# Designing a minibinder against a RelE/ParE family toxin

The target was a type II toxin-antitoxin system RelE/ParE family toxin from Pseudonocardiales.

Target sequence: MYRVVTYPEASDQIDELPPHLLGDYARALDVLAAAPWDGPPHNANNPDAEVRRWLFGPLGVGQVLYLVLEREREVHVLRVVWLELPDD

Starting binder: SNEEEIKKEIKKLVKEVLRILKEYKRVLEALKDNSRNIQYMRKQVKLLIKKVIKWGKKGKFTIKLLKKMIEVFEDGLEMAKDIKKNE

Co-folded model of the target and the binder:
């Protein structure tokens, strides 16, 4: 298990996370803590190439942006962002 | 005034969102990866294409939202392409 370290910016974002995404977010963190290298491949077009992304919620509207510090056995959560789509 | 220009921009951006989602769908469907997350994404992108068309007809979009959708879905598409490249 990797220890999850949440940065202040991400903590502020998590505090604003819509209730309907909270369960999906919690499940995403469980997967990251267990196997952070099994997440999506590195985005080659991202200038911050070491930042990894994990999608959560319906349509992957939520993203956890994180780093893996393998020597420390830590996952550092940098940002949590999401898209709010219209109602039907 | 600007109302007609805003409507034209919204129509343009909706077409761009649909183009990105259709490409996203194509790449997801071509993956050898059949994990639960990928299968979920395949189902969701199909539904989203239908919803974007419906929301576009109902005038549900702003320029700000559409630009954010493009950013988010382009990131997802690039992730799917990276998965495919590494298979």
């Amino acid at each position: 298990m990797y220890r999850v370290v949440t940065y202040p910016e991400a903590s502020d974002q998590i505090d604003e996370l819509p209730p309907h995404l909270l369960g999906d977010y919690a499940r995403a963190l469980d997967v990251l803590a267990a196997a952070p290298w099994d997440g999506p491949p590195h985005n080659a077009n991202n200038p911050d190439a070491e930042v990894r992304r994990w999608l959560f919620g319906p349509l992957g509207v939520g993203q956890v942006l994180y780093l893996v510090l393998e020597r420390e056995r830590e996952v550092h959560v940098l940002r949590v962002v999401w898209l709010e789509l219209p109602d039907d | 005034s600007n109302e007609e220009e805003i409507k034209k921009e919204i129509k343009k951006l909706v077409k761009e969102v649909l183009r990105i989602l259709k490409e996203y769908k194509r790449v997801l469907e071509a993956l050898k990866d059949n994990s639960r997350n990928i299968q979920y994404m395949r189902k969701q992108v199909k539904l989203l294409i239908k919803k974007v068309i419906k929301w576009g007809k109902k005038g549900k979009f702003t320029i700000k939202l559409l630009k954010k959708m493009i950013e988010v879905f382009e990131d997802g598409l690039e992730m799917a392409k990276d998965i495919k490249k590494n298979e």

Every structure and binding outcome described here was computed, not measured.

## Helix 3 and the interface margins

The first variant carried Asp75→Thr in binder helix 3, where the aspartate formed a salt bridge with target Arg53. Predicted affinity stayed about the same. Threonine still lay against Arg53, so the charge pair seemed dispensable. The starting design remained the template, the best design so far.

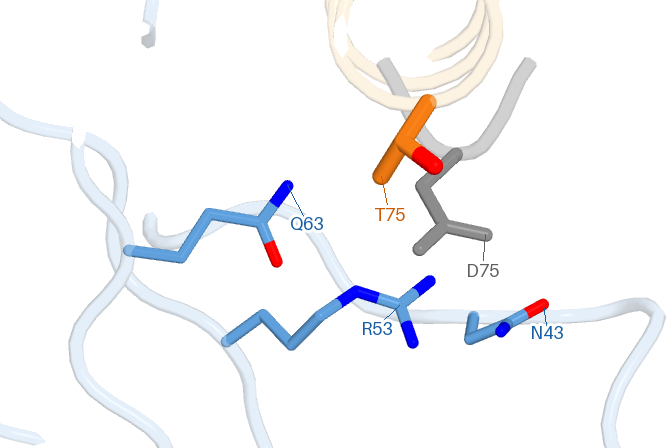
Asp75→Thr is shown with target Asn43, Arg53 and Gln63, with the old side chain gray, the new one orange and target residues blue. Each close-up shows one of several predicted models, with close polar atoms joined by dashes; the description keeps to bonds found in a majority of the models.

In Tyr24→Phe + Val45→Gln + Lys51→Glu, the tyrosine had grazed target Leu55, the lysine had grazed target Asp88, and the valine had no lasting contact. Predicted affinity decreased, and the binder could not be placed reliably. Repulsion between the new glutamate and Asp88 was one possible cause.

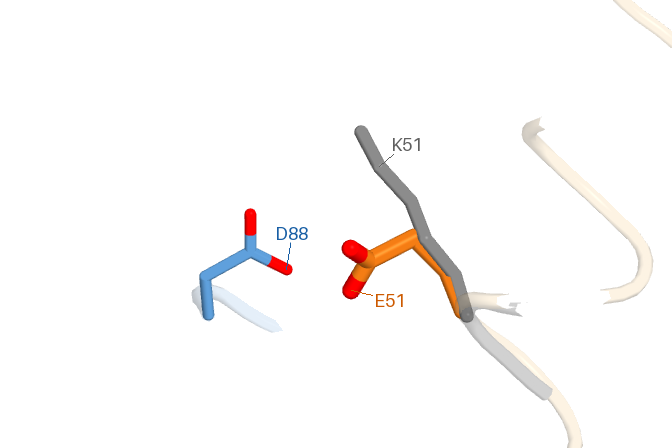
Lys51→Glu appears near target Asp88, with the variant laid onto the template's pose.

Glu78→Val replaced a helix 3 residue that made no consistent target contact. It left predicted affinity essentially unchanged. Valine only brushed target Asn43, probably too lightly to matter.

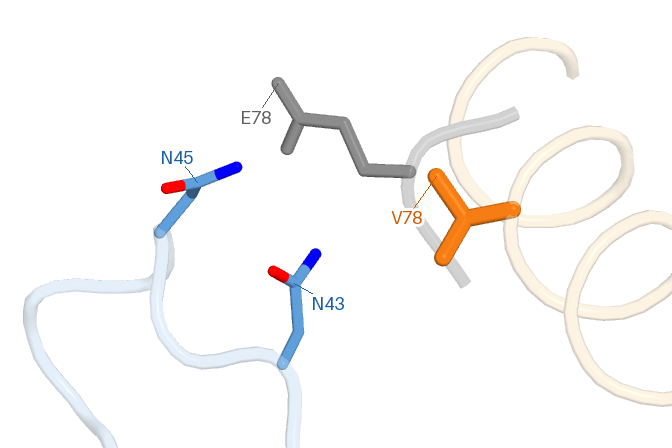
Glu78→Val is shown with target Asn43 and Asn45.

Lys68→Met + Met79→Phe + Ile83→Val altered helix 3 side chains that rested on target Leu83, on Pro40 and Leu55, and on Pro41, respectively. Little change in affinity was predicted. The binder shifted, contacts thinned at all three positions, and binder Gln44 lost its hydrogen bond to the target Leu59 backbone. A new bond from binder Asp75 to target Gln63 may have compensated.

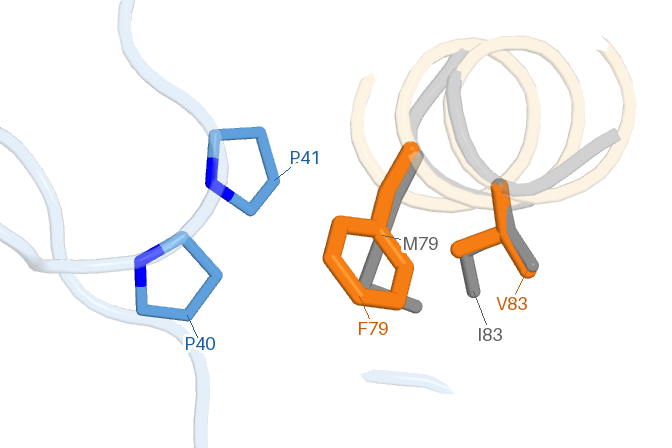
Met79→Phe + Ile83→Val appears beside target Pro40 and Pro41, with the old binder laid onto the new pose.

Ile83→Thr changed only the binder residue lying against target Pro41. Predicted affinity held steady. Threonine made no lasting contact, suggesting that this packing contributed little.

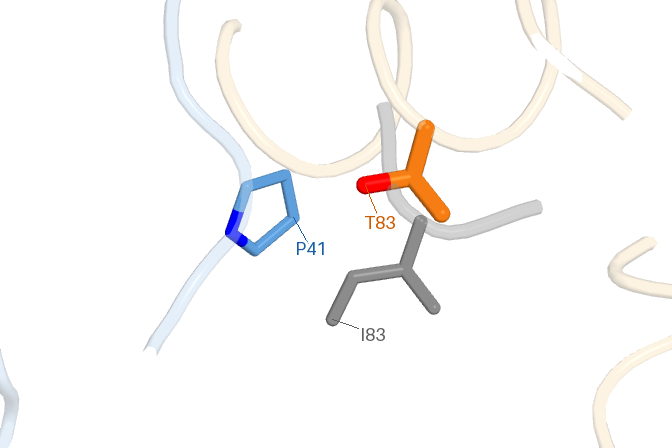
Ile83→Thr is shown with target Pro41.

## The target loop around Leu59

Met41→Gln + Gln44→Glu + Val72→Tyr spanned helices 2 and 3. The methionine had skimmed target Leu55 and Gly60, the glutamine had touched target Leu59 and bonded to its backbone, and the valine had met target Leu83. Predicted affinity increased greatly, and this variant became the template.

Binder Tyr72 hydrogen-bonded to the backbone of target Gly60, Val61 and Gly62 while also packing against Gln63 and Leu83. Glycines leave the backbone accessible, which plausibly suited a hydroxyl carried on a long, rigid ring. Binder Gln41 settled against target Leu55, Glu44 kept the glutamine's contacts, and binder Tyr40 gained a bond to the target Phe56 backbone, although the Asp75 salt bridge disappeared. Tyrosine's share of the gain could not be separated here.

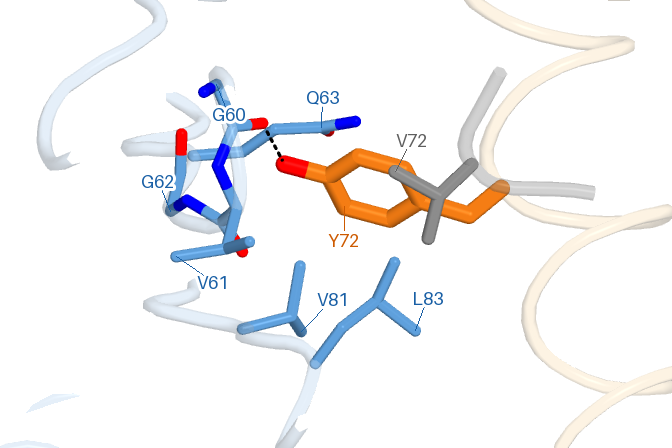
Val72→Tyr is shown with target Gly60 through Gln63, Val81 and Leu83.

Leu48→Tyr + Tyr72→Met + Met79→Val replaced that tyrosine, a leucine against target Leu59 and a methionine now grazing target Pro41 and Arg53. The combination was expected to reduce affinity. The binder moved, and its Tyr48 reached target Leu59, Val61 and Leu85, but the added packing apparently did not offset losses such as the backbone bonds from position 72.

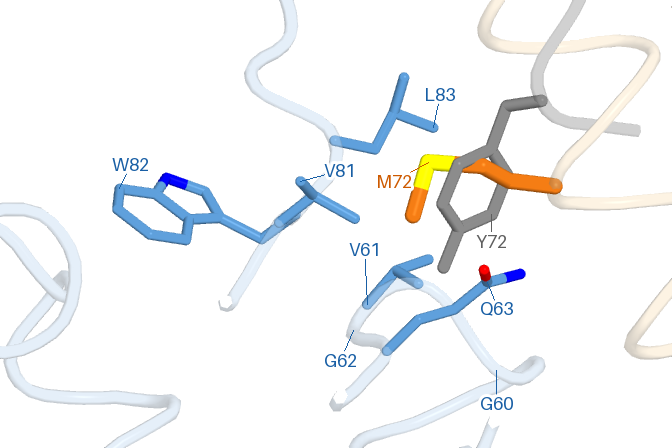
Tyr72→Met is shown with target Gly60 through Gln63 and Val81 through Leu83.

Phe61→Val + Tyr72→Gln + Phe73→Leu exchanged binder rings that contacted target Pro86, the Gly60 region and Leu83, respectively. Predicted affinity decreased sharply. No dependable complex emerged, perhaps because so much aromatic packing was removed at once.

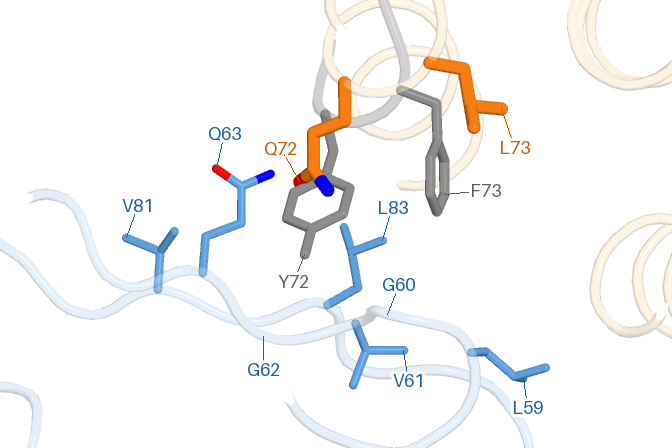
Tyr72→Gln + Phe73→Leu appears with target Leu59 through Gln63, Val81 and Leu83.

Tyr40→Met removed a helix 2 ring that lay on target Leu55 and Phe56 and bonded to the backbone of Phe56 and Gly57. A decrease in affinity was predicted. Methionine found no stable contact, and binder Asn37 and Leu48 also lost their packing, suggesting that the tyrosine had helped seat the helix.

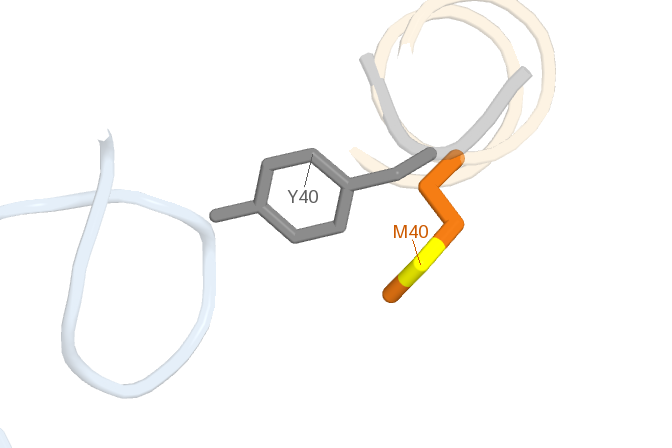
Tyr40→Met is shown with the old binder laid onto the new pose and no target residue close enough to draw.

Tyr72→Phe deleted only the hydroxyl from the ring bonded to the backbone of target Gly60 through Gly62. Predicted affinity decreased. Phenylalanine touched target Val61, Gln63, Trp82 and Leu83 but formed none of those bonds, which pointed to a contribution from the hydroxyl itself.

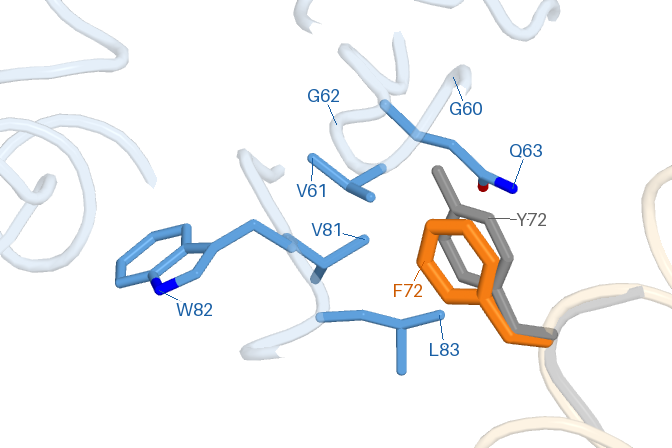
Tyr72→Phe is shown with target Gly60 through Gln63 and Val81 through Leu83.

## The target's tail and the surface beside it

In Asn37→Leu + Trp55→Lys + Lys60→Met, the asparagine had touched target Trp54. The tryptophan had covered target Leu85 and Pro86 and hydrogen-bonded to Asp88 and the Asp87 backbone, while the lysine had also engaged Pro86 and that backbone. This variant was expected to reduce affinity greatly, and its placement was uncertain. A lost grip on the tail was a likely explanation, though no substitution was tested alone.

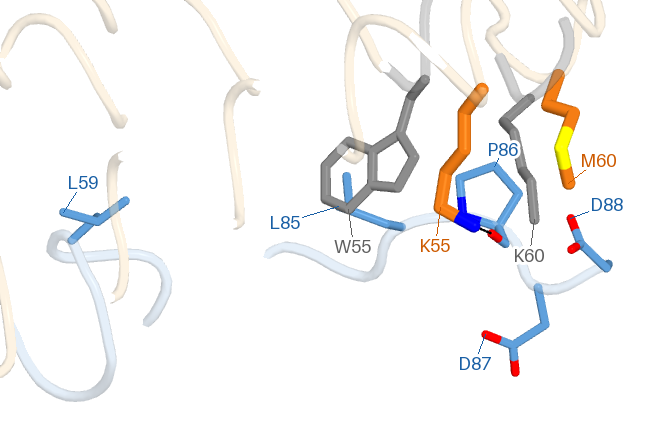
Trp55→Lys + Lys60→Met appears with target Leu59 and Leu85 through Asp88.

Tyr72→Lys put a flexible, charged chain where the ring had bridged target Gly60 and Leu83. Predicted affinity decreased steeply, and no reliable binding arrangement was found. Lysine probably lacked the ring's fit while bringing a charge that was costly to bury.

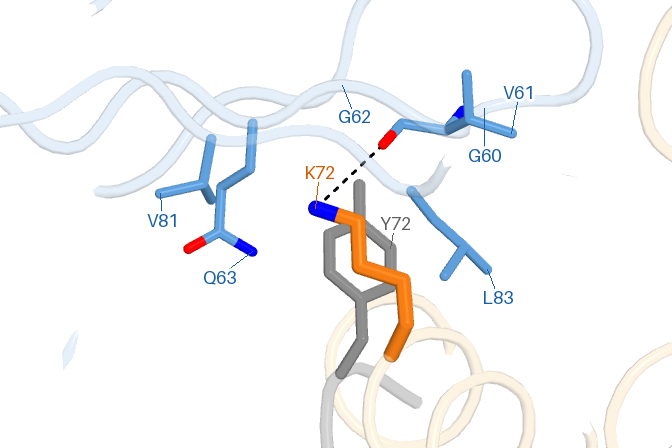
Tyr72→Lys is shown with target Gly60 through Gln63, Val81 and Leu83.

Phe61→Met changed a binder loop residue resting on target Pro86. It was expected to reduce affinity. Methionine scarcely reached the proline, consistent with the favorable stacking of aromatic faces on proline rings.

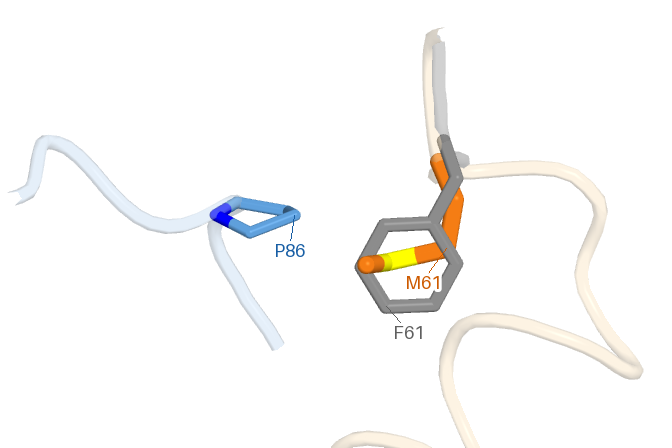
Phe61→Met is shown with target Pro86.

Tyr72→Met, now on its own, replaced the ring bonded to the target's Gly60 region. Predicted affinity decreased. Methionine lay against target Gln63, Trp82 and Leu83 without the backbone bonds, and binder Tyr40 let go of target Phe56. Binder Lys68 gained a bond to the target Trp82 backbone and the Asp75 salt bridge returned, but these apparently fell short of compensating.

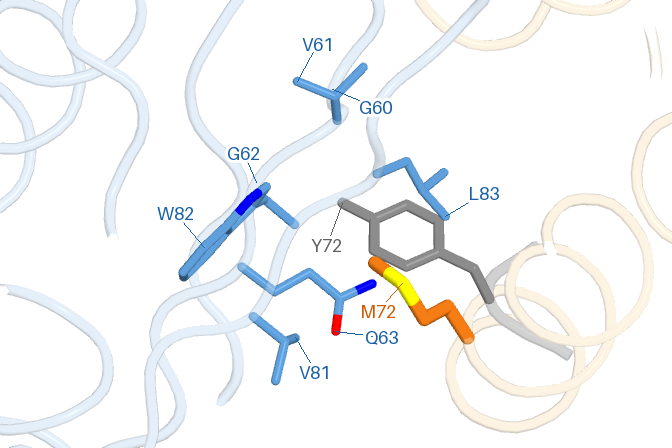
Tyr72→Met appears with target Gly60 through Gln63 and Val81 through Leu83.

## The target strand around Leu55 and its adjoining loop

Asn37→Gln lengthened a helix 2 side chain that touched target Trp54. The substitution was expected to enhance affinity, and the variant became the template. Glutamine kept that contact and added a hydrogen bond to the target Leu55 backbone, presumably because the extra methylene brought its amide within reach.

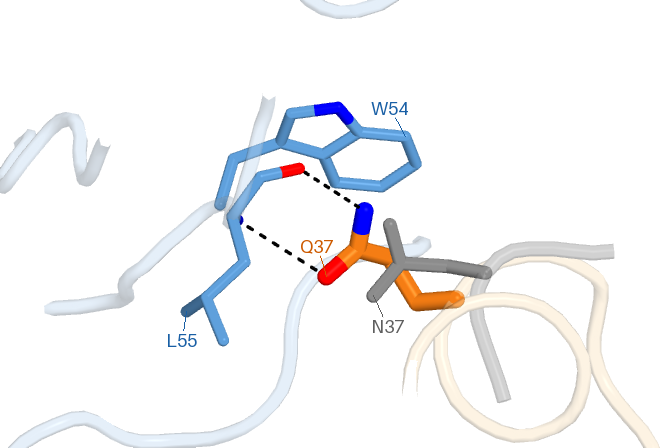
Asn37→Gln is shown with target Trp54 and Leu55.

In Tyr40→Phe + Gly76→Asn + Glu78→Gln, the tyrosine had packed against target Leu55, Phe56 and Gly60 and bonded to the nearby backbone. The glycine had grazed target Arg53, and the glutamate had no steady partner. Predicted affinity increased, and all three substitutions entered the template.

Binder Asn76 hydrogen-bonded to target Arg53 and Gln63, and binder Asp82 gained a bond to target Asn45. These polar contacts may have supplied the gain, while Gln78 stayed unengaged. Binder Phe40 kept its packing without the backbone bonds. Set beside the earlier methionine, this suggested that position 40 needed its ring more than its hydroxyl.

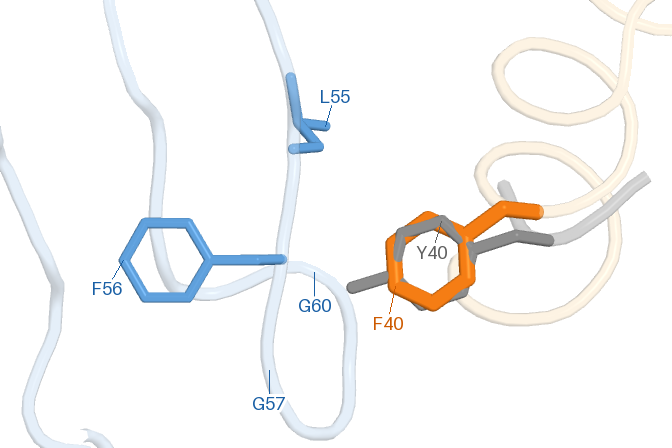
Tyr40→Phe is shown with target Leu55, Phe56, Gly57 and Gly60.

Ile38→Leu + Glu44→Asp + Asp82→Ala replaced an isoleucine without lasting contacts, a glutamate bonded to the target Leu59 backbone and an aspartate bonded to target Asn45. A large decrease in affinity was predicted. The shorter Asp44 bonded to the target Gly60 backbone instead, Ala82 merely touched target Ala44, and binder Gln37 and Phe40 lost their packing against target Leu55. Shortening position 44 may have displaced helix 2, but the other substitutions could also have contributed.

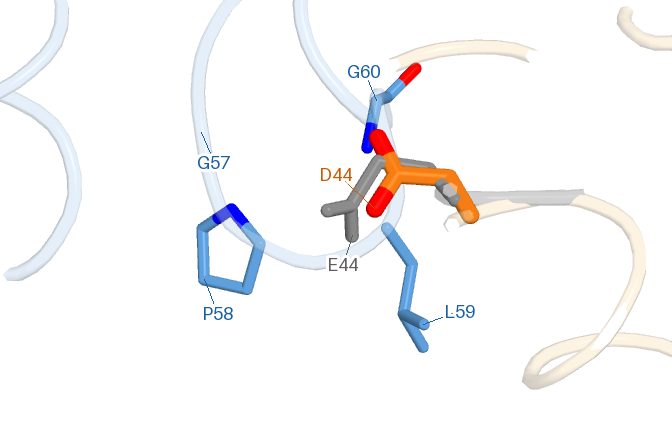
Glu44→Asp is shown with target Gly57 through Gly60.

Gln37→Tyr + Lys60→Tyr + Asn76→Leu exchanged residues that hydrogen-bonded to the target's Leu55 backbone, its Asp87 backbone, and its Arg53 and Gln63, respectively. Predicted affinity decreased greatly. Binder Tyr37 preserved the glutamine's contacts, but Tyr60 and Leu76 offered only packing, and binder Phe40 lost its hold on the target. Missing hydrogen bonds and crowding by the bulkier Tyr37 were both plausible causes.

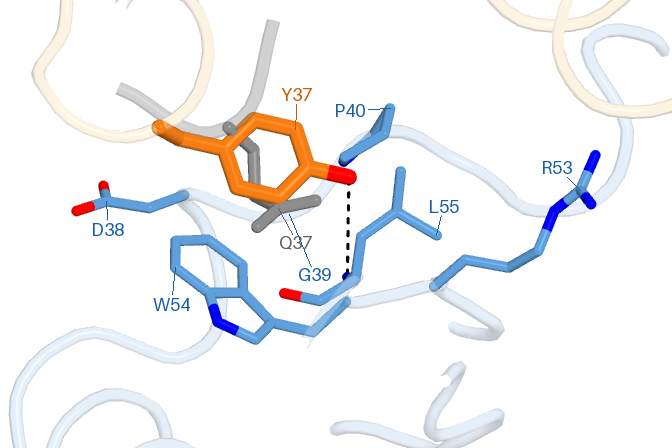
Gln37→Tyr is shown with target Asp38 through Pro40 and Arg53 through Leu55.

## The whole interface

The best design carried Asn37→Gln + Tyr40→Phe + Met41→Gln + Gln44→Glu + Val72→Tyr + Gly76→Asn + Glu78→Gln. Its interface was modelled with confidence, and its predicted affinity was far higher than at the start.

Final binder: SNEEEIKKEIKKLVKEVLRILKEYKRVLEALKDNSRQIQFQRKEVKLLIKKVIKWGKKGKFTIKLLKKMIEYFEDNLQMAKDIKKNE

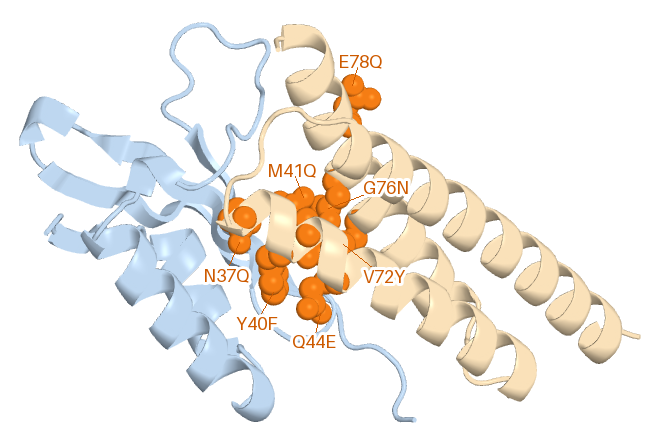
The final complex shows the target in pale blue and the binder in pale orange, with side chains that differ from the start as orange spheres.

The predictions favored a binder that combined aromatic packing with hydrogen bonds to exposed target backbone. At binder position 72 they preferred tyrosine, with both ring and hydroxyl, against target Gly60 through Gln63. Along helix 2 they favored glutamine at 37 and an aromatic ring at 40. Binder Gln41, Glu44 and Asn76 also belonged to the preferred set, although their support came only from combined substitutions. The target's tail was best matched by binder Phe61 against Pro86, probably helped by binder Trp55 and Lys60.

Binder positions 75, 78 and 83 tolerated the substitutions tried. The predictions argued against methionine in place of the rings at 40, 61 or 72, and especially against lysine at 72. Less certainly, they disfavored shortening Glu44 or trading the hydrogen-bonding side chains at 60, 76 and 82 for packing alone.